# Fitting a minibinder to a hydrophobic edge of an NPC2-like protein

This site asks a binder to cover nonpolar side chains while also satisfying the polar backbone that runs between them. The target is NPC intracellular cholesterol transporter 2-like from Lineus longissimus, and the binder is a helical miniprotein of 77 residues. All structures and binding changes described here are computed predictions, with no measurement to confirm them.

Target sequence: MKALIPVLLALVAFDSGMSTPFMDCGSQAGKVESVDIATPGGRQGFLVRGEKATLTVVFTSYSQSKTAVGILKGNVSVWVLFTLSNPDACTQGVTCPMSKGTRYTFKTSVNIYQEYPPIRVEFQLQLKDDNYKDIICVRFPSEIM

Starting binder: QNSPHLIPAMYLSMAKRVQKDPELLKAFKKLAEKAQKFVDEKLKKEGKVTAEDVEKFFEKRNKKLGKLYKEIVKEYQ

Backbone model:
């Protein structure tokens, strides 16, 4: 059991520019600097059903991969795949092939369908390289309402 | 009917309903990963997956989960 959860909860201060709290889950060739997910009718970390959420991830790449594919999953006792509107980061703010040490902003969207129940979810976003290995892996909490 | 976006909705709904039943939660955890692999493989090979495909997957492996999946599917119709 990791003790990281108590440390993350200590980040309860409200400050202008605060992003969603997040945890590394196995980034192999990048470092996530911030993550944000929101719907127009909600706020950071609170997603309104029937809306499209914008997902924005800022990271530094240490990879020179020619491809970068996003995969979004949510944990609710089990892992559930959420389909990104465009999973190809190379067309969504990442210049490919990537440059080592370069900061990129991957911006995509995911539909929060009305059929989803209200539920707390822990999202996991991975960005896969040419060999299907994680450039980044980040987990962050959210709630569907 | 081929509605792949409804499959996550079904899993989220099942997860919410089984949280209070430890035996059913344990069964759901065991089968949900396999169900998602089944869906992925079917999408790759056939280009589509239906609610009936997933319903049959659960029915064959756990009667209570299959029944729960049917109930949830009816709620979305």
């Amino acid at each position: 059991m990791k003790a990281l959860i108590p440390v993350l909860l200590a980040l309860v201060a409200f400050d202008s520019g605060m992003s969603t709290p997040f945890m590394d889950c196995g980034s192999q060739a990048g470092k996530v600097e911030s993550v944000d997910i929101a719907t127009p009718g909600g706020r950071q970390g609170f997603l309104v059903r029937g809306e499209k959420a914008t997902l924005t991830v800022v990271f530094t790449s240490y990879s020179q991969s020619k491809t970068a594919v996003g995969i979004l999953k949510g944990n609710v006792s089990v892992w559930v795949l959420f389909t990104l509107s465009n999973p190809d980061a190379c067309t969504q703010g990442v210049t490919c092939p990537m440059s080592k040490g370069t900061r990129y902003t991957f911006k995509t969207s995911v539909n929060i369908y009305q059929e989803y129940p209200p539920i707390r979810v822990e999202f996991q976003l991975q960005l896969k390289d040419d060999n299907y290995k994680d450039i980044i892996c980040v987990r962050f909490p959210s709630e569907i309402m | 009917q081929n509605s792949p976006h409804l499959i996550p909705a079904m899993y989220l709904s099942m997860a919410k309903r089984v949280q209070k039943d430890p035996e059913l939660l344990k069964a759901f955890k065991k089968l949900a990963e396999k169900a998602q692999k089944f869906v992925d493989e079917k999408l790759k090979k056939e280009g589509k997956v239906t609610a009936e495909d997933v319903e049959k997957f659960f029915e064959k492996r756990n009667k209570k989960l299959g029944k729960l999946y049917k109930e949830i599917v009816k709620e979305y119709q």

One side of the target site runs from V76, S77 and V78 in a loop, through W79, V80 and L81 in a strand, to F82. The other holds loop residues Y113, E115, Y116, P117 and P118, followed by I119 in a strand. Binder helix 1 spans both sides, helix 2 lies along target S77 to W79, and helix 4 reaches target E115. Each variant is made from, and compared with, the best design so far, called the working design.

## 1. K29E

The K29E swap in helix 2 leaves the calculated result about the same. Lysine rests against target S77 and V78, while glutamate keeps only V78. Tolerance of a charge reversal suggests that the positive charge is not essential here. The working design keeps K29.

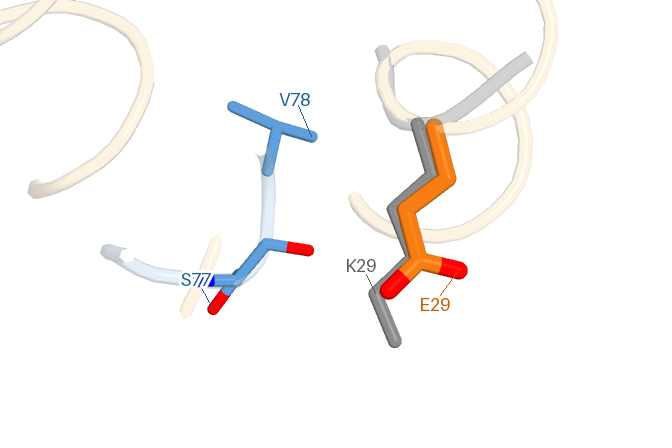
Binder swap K29E beside target S77 and V78, with the old side chain in gray, the new one in orange and target residues in blue. Here and below, any dashes link polar atoms that lie close in one sampled model; some don't hold up in repeat predictions, and the text doesn't count them.

## 2. A9S and K29Y

Together, A9S and K29Y are strongly disfavored by the calculation, and both are dropped. Binder A9, in helix 1, normally sits against target E115 and Y116, and K29 against target S77 and V78. The variant cannot be placed reliably. A hydroxyl in a snug space or a bulky ring beside the loop could be responsible.

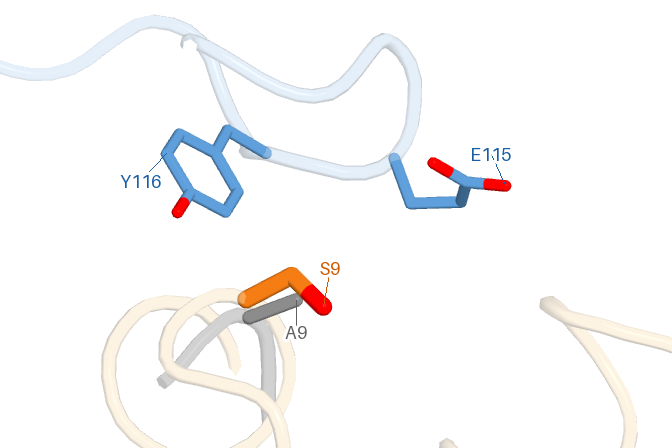
The A9S swap with target E115 and Y116.

## 3. H5D

The calculation is indifferent to H5D, early in helix 1. Aspartate preserves histidine's packing against target Y113 and adds a hydrogen bond to it. The cost of drawing a carboxylate away from water may offset that bond. H5 stays.

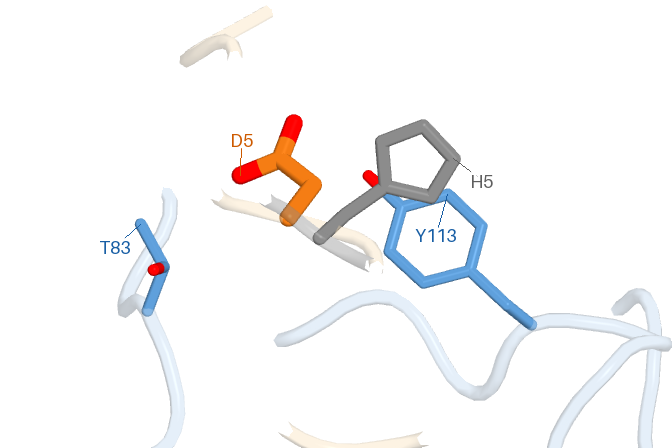
The H5D swap near target T83 and Y113.

## 4. D40S

Swapping in D40S makes little difference and is not retained. This helix 2 aspartate only grazes target L81, and serine has no lasting contact with the target, as expected of a position on the rim of the interface.

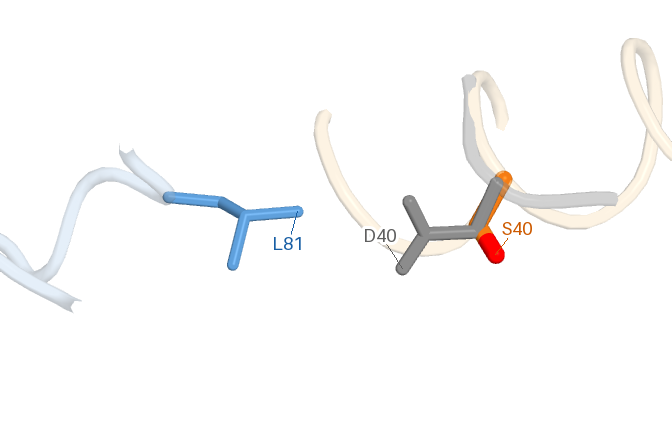
The D40S swap beside target L81.

## 5. L12P

L12P is disfavored by the calculation, so leucine remains. From the middle of helix 1, it bridges both sides of the site, touching target V76, F82, Y116 and P117. With proline, no dependable binding arrangement emerges. Proline has less reach and no backbone NH, so it probably both removes packing and disturbs the helix.

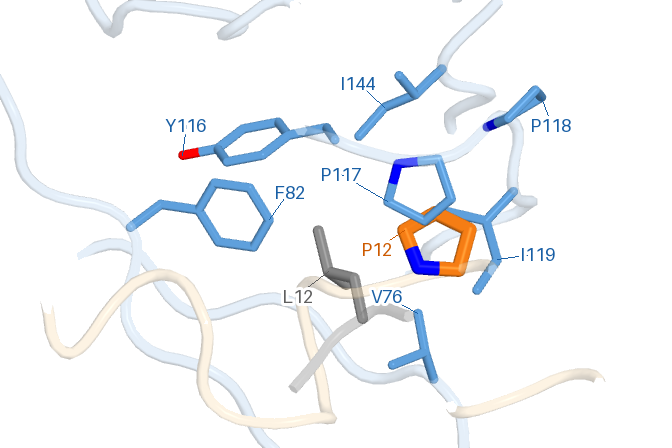
The L12P variant laid onto the earlier design's pose, among target V76, F82, Y116, P117, P118, I119 and I144.

## 6. K29R and Q36Y

Pairing K29R with Q36Y is neither favored nor disfavored. Arginine only brushes target S77 and V78, where lysine packs. Farther along helix 2, tyrosine trades glutamine's hydrogen bond to the target W79 backbone for one to the L81 backbone, and lies against target V80 and L81. The effects may cancel, or each may be small. Neither swap is kept.

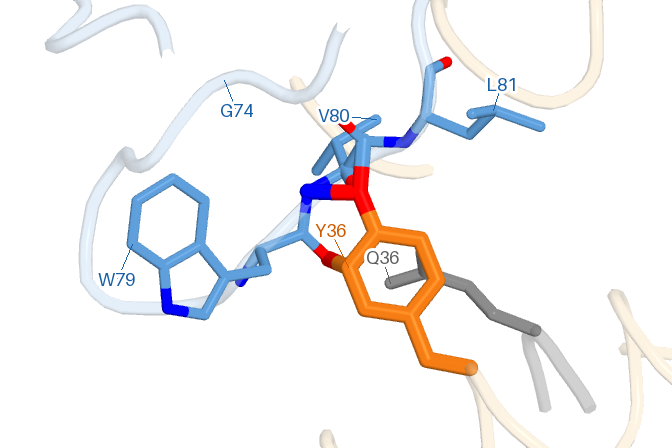
The Q36Y swap with target G74, W79, V80 and L81.

## 7. A9S and A32P

The calculation disfavors A9S combined with A32P, and both alanines stay. Binder A9 meets target E115 and Y116, and binder A32 meets target V78, but the variant's position is uncertain. Proline may distort helix 2. A9S also appears in variant 2, which casts suspicion on it without isolating its effect.

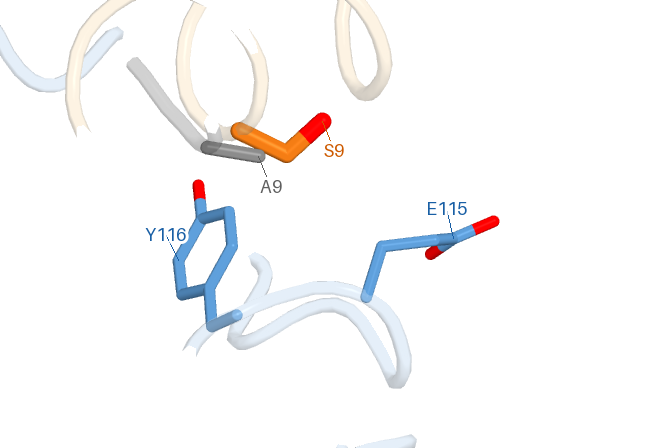
The A9S swap facing target E115 and Y116.

## 8. A9V and L25Y

A9V with L25Y is disfavored and set aside. In the working design, A9 fits against target E115 and Y116, whereas L25 in helix 2 hardly reaches target S77. The new contacts cannot be read with confidence. Branched valine may crowd the space that suits a methyl group, although the tyrosine could also contribute.

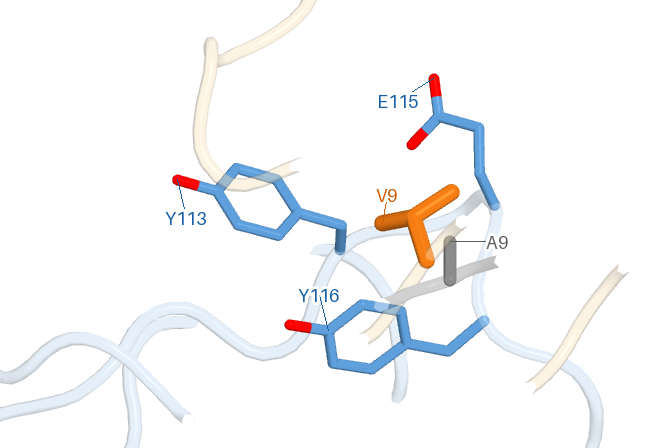
The A9V swap among target Y113, E115 and Y116.

## 9. A15F and K29L

The variant carrying A15F and K29L is disfavored by the calculation and discarded. Both original residues face the same target loop, A15 from helix 1 at V76 and K29 at S77 and V78. The variant finds no well-defined placement. Added hydrophobicity is evidently not enough, and phenylalanine may simply be too large, though the leucine cannot be excluded.

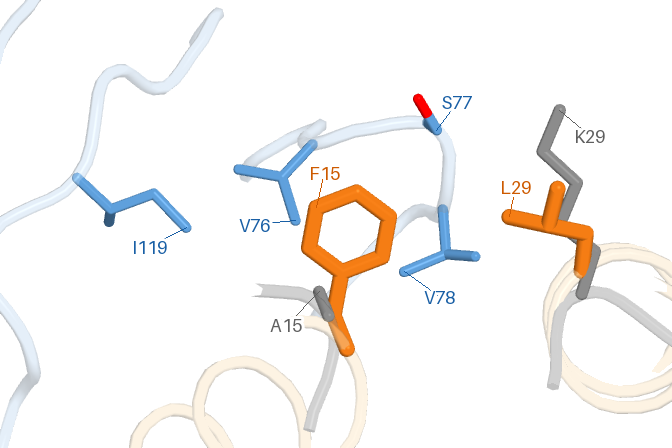
The A15F and K29L swaps with target V76, S77, V78 and I119.

## 10. F28W and A32S

F28W plus A32S comes out level with the working design. Both helix 2 positions maintain their packing on target V78. Tryptophan adds a hydrogen bond to target S77, and binder Q19 gains one to the target V76 backbone. These bonds may merely replace bonds to water. The pair is not adopted.

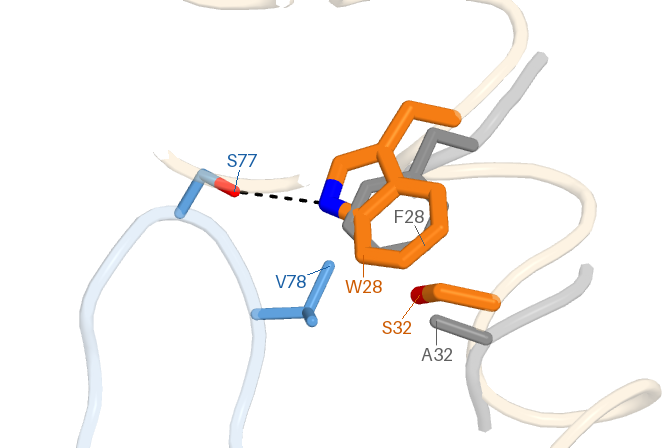
The F28W and A32S swaps around target S77 and V78.

## 11. K16I and K29W

The calculation strongly disfavors K16I with K29W, so both lysines remain. Binder K16, in helix 1, donates a hydrogen bond to the target P118 backbone, which an isoleucine side chain cannot do. Tryptophan puts a large ring where K29 meets target S77 and V78. With no trustworthy model of this complex, either change could explain the loss.

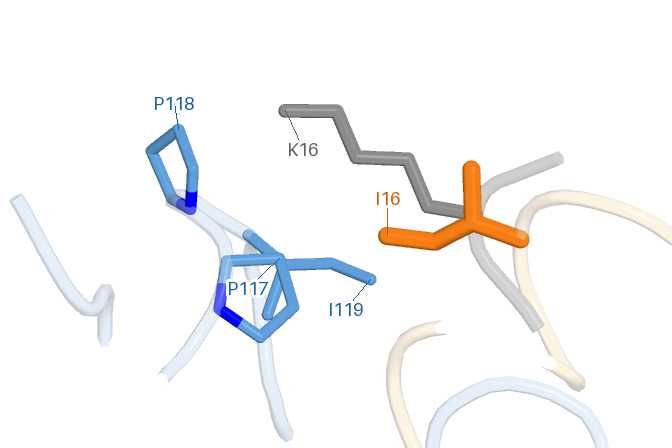
The K16I swap near target P117, P118 and I119.

## 12. Q36Y

On its own, Q36Y is essentially neutral and is not carried forward. The backbone hydrogen bond again moves from target W79 to L81, the ring contacts target V80, and binder Q19 gains a bond to target S77. The strand seems to accept either side chain as a partner.

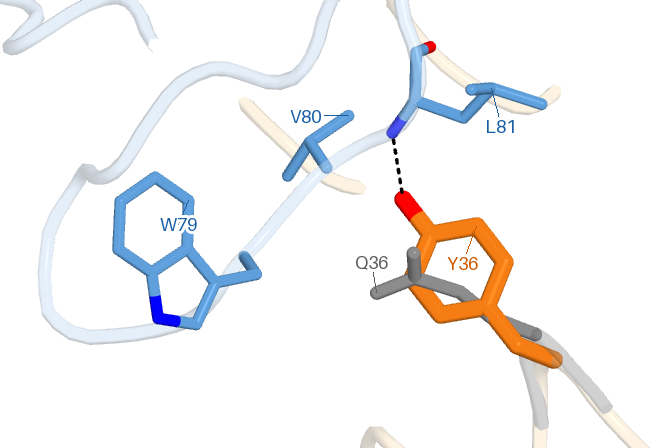
The Q36Y swap along target W79, V80 and L81.

## 13. S3N and K29R

No clear preference emerges for S3N with K29R. Binder position 3, in a loop, makes no persistent target contact in either form. Arginine keeps the packing on target V78 and hydrogen-bonds to the S77 backbone, apparently an even exchange for lysine's contacts. The working design is unchanged.

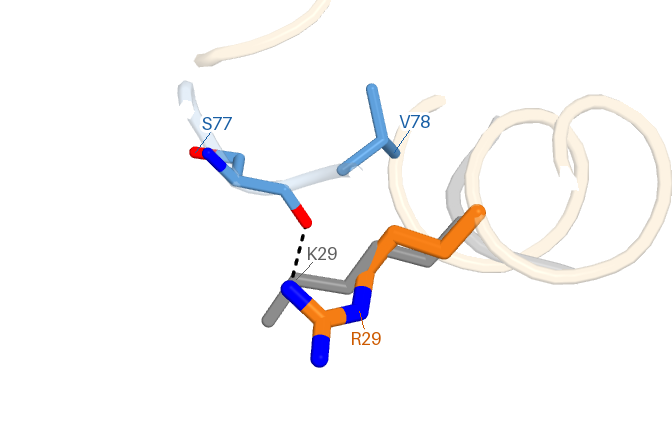
The K29R swap beside target S77 and V78.

## 14. L25K

L25K leaves the calculation essentially unmoved, and L25 stays. Leucine and lysine both just skim target S77. The position is probably exposed enough for a charged tip to remain in water.

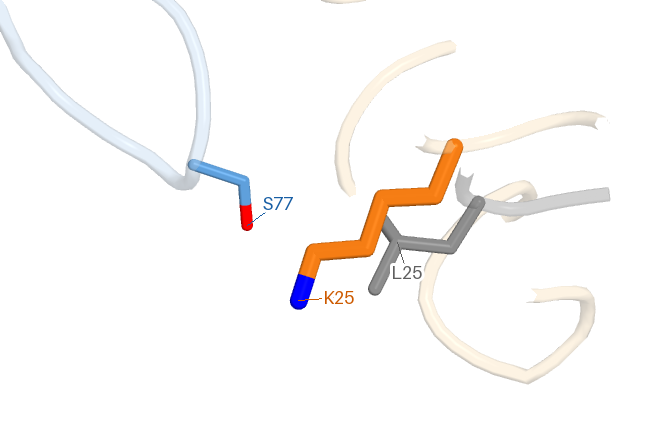
The L25K swap near target S77.

## 15. A15V

With A15V, the outcome is about even. Valine rests on target V76 as alanine does, and binder L12 and K16 both pick up target I119. There appears to be room for modest growth, but the added contacts bring no predicted advantage, so alanine is kept.

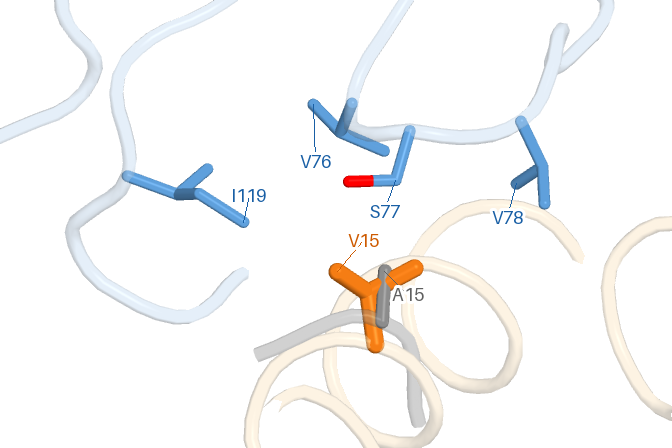
The A15V swap with target V76, S77, V78 and I119.

## 16. Y11F

Y11F is strongly favored by the calculation and enters the working design. The helix 1 tyrosine packs against target V80, whereas phenylalanine touches it only lightly, so direct contact does not explain the gain.

Elsewhere, binder H5 gains a hydrogen bond to target E115, the binder A15 backbone bonds to target S77, and binder K16 reaches target I119, while binder L12 loses target V76. Removing the hydroxyl may let the helix settle differently, or spare the cost of holding a polar group beside a nonpolar surface.

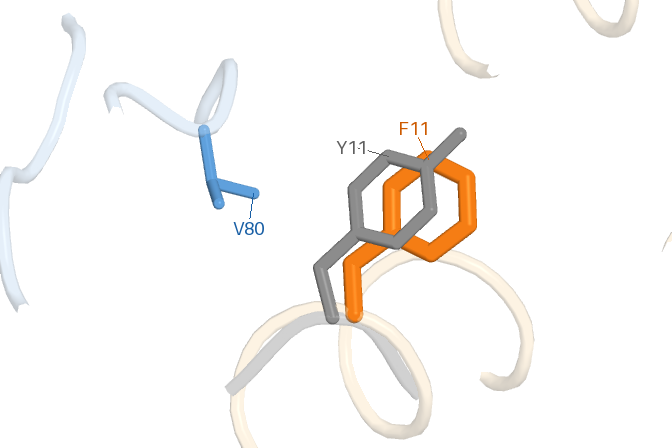
The Y11F swap beside target V80.

## 17. A32M and Y76W

Against the new working design, A32M with Y76W is disfavored, and neither is kept. Methionine still contacts target V78. In helix 4, tryptophan stays against target E115 but lacks the bond that binder Y76 makes to its backbone. Binder H5 also loses its bond to target E115, and binder Q19 its packing on target S77. Poorer anchoring at E115 is a plausible cause, though methionine's bulk may contribute.

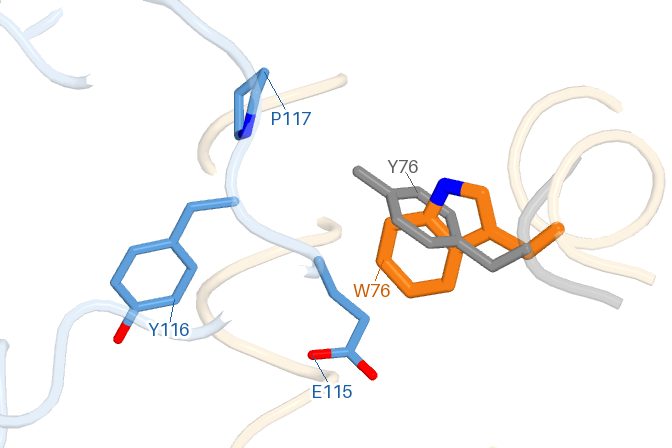
The binder's Y76W swap with target E115, Y116 and P117.

## 18. P8K and S13K

The calculation strongly favors P8K with S13K, and both join Y11F in the working design. Binder P8 touches the target in the starting design but has no stable contact after Y11F. K8 lies across target V80 and Y116 and hydrogen-bonds to the L81 backbone. Binder K13 packs against target P117, which serine scarcely reaches. Binder Q19 gains packing on target V76, while binder H5 loses its bond to target E115.

Lysine offers a nonpolar stem with a hydrogen-bonding tip, a plausible match for this surface. Replacing proline may also steady helix 1. The gain belongs to the pair, since neither swap is tested alone.

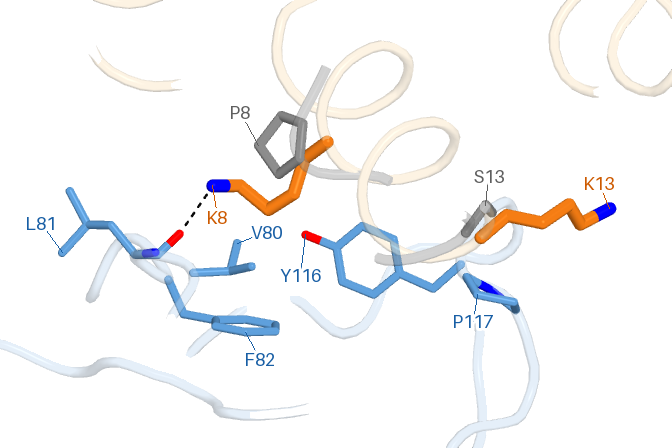
The P8K and S13K swaps with target V80, L81, F82, Y116 and P117.

## 19. L6D and F28L

L6D and F28L together produce no appreciable change and are not adopted. Aspartate replaces leucine's packing on target E115 with a nearby like charge, while binder L28 still covers target V78. Binder L25 gains target S77, but binder L12 loses target I119 and binder Q19 loses its packing on target V76 and S77. Water may screen the repulsion, though the contacts do not fully explain this tolerance.

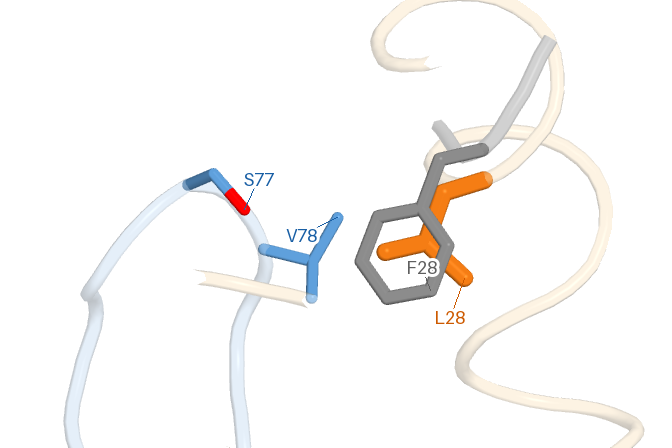
The F28L swap beside target S77 and V78.

## The final design

The best design is variant 18, carrying P8K, Y11F and S13K. The calculation strongly favors it over the start, and its interface is predicted with confidence.

Final binder: QNSPHLIKAMFLKMAKRVQKDPELLKAFKKLAEKAQKFVDEKLKKEGKVTAEDVEKFFEKRNKKLGKLYKEIVKEYQ

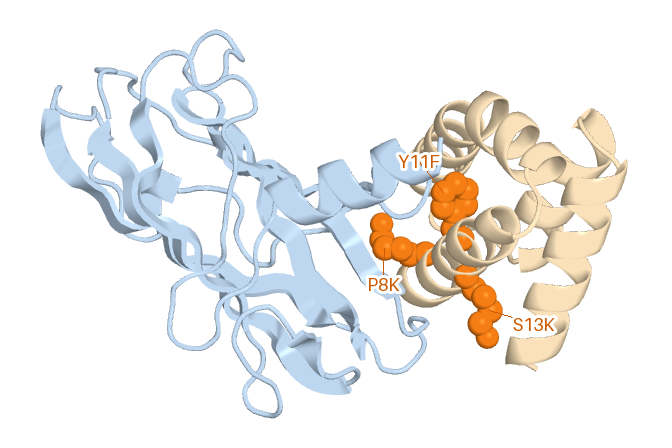
The final complex, with the target in pale blue, the binder in pale orange and the side chains changed by P8K, Y11F and S13K as orange spheres.

## What this target wants from a binder

The predictions favor a helix with a nonpolar center and flanking side chains that reach the target backbone. Binder L12 supplies that center, contacting target V80, F82, Y116, P117 and I119 in the final model. Beside it, phenylalanine is preferred to tyrosine at position 11, and lysines at 8 and 13 are favored as a pair. Binder K8, K16, Q19, Q36 and Y76 hydrogen-bond to the backbone of target L81, P118, V76, W79 and E115, respectively.

Small residues are the safer choice at close approaches: alanine at binder position 9, alanine or valine at 15, and alanine or serine at 32. Position 28 covers target V78 with hydrophobic side chains of several sizes, and position 29 accepts long side chains of either charge. The swaps tried at peripheral positions 3 and 40 change little.

The predictions argue against proline within the contacting helices. They also suggest caution with hydrophobic replacements at 29 and with removing the backbone bonds of binder K16 or Y76, although that evidence comes only from paired swaps. An extra hydrogen bond or contact does not by itself ensure better predicted binding.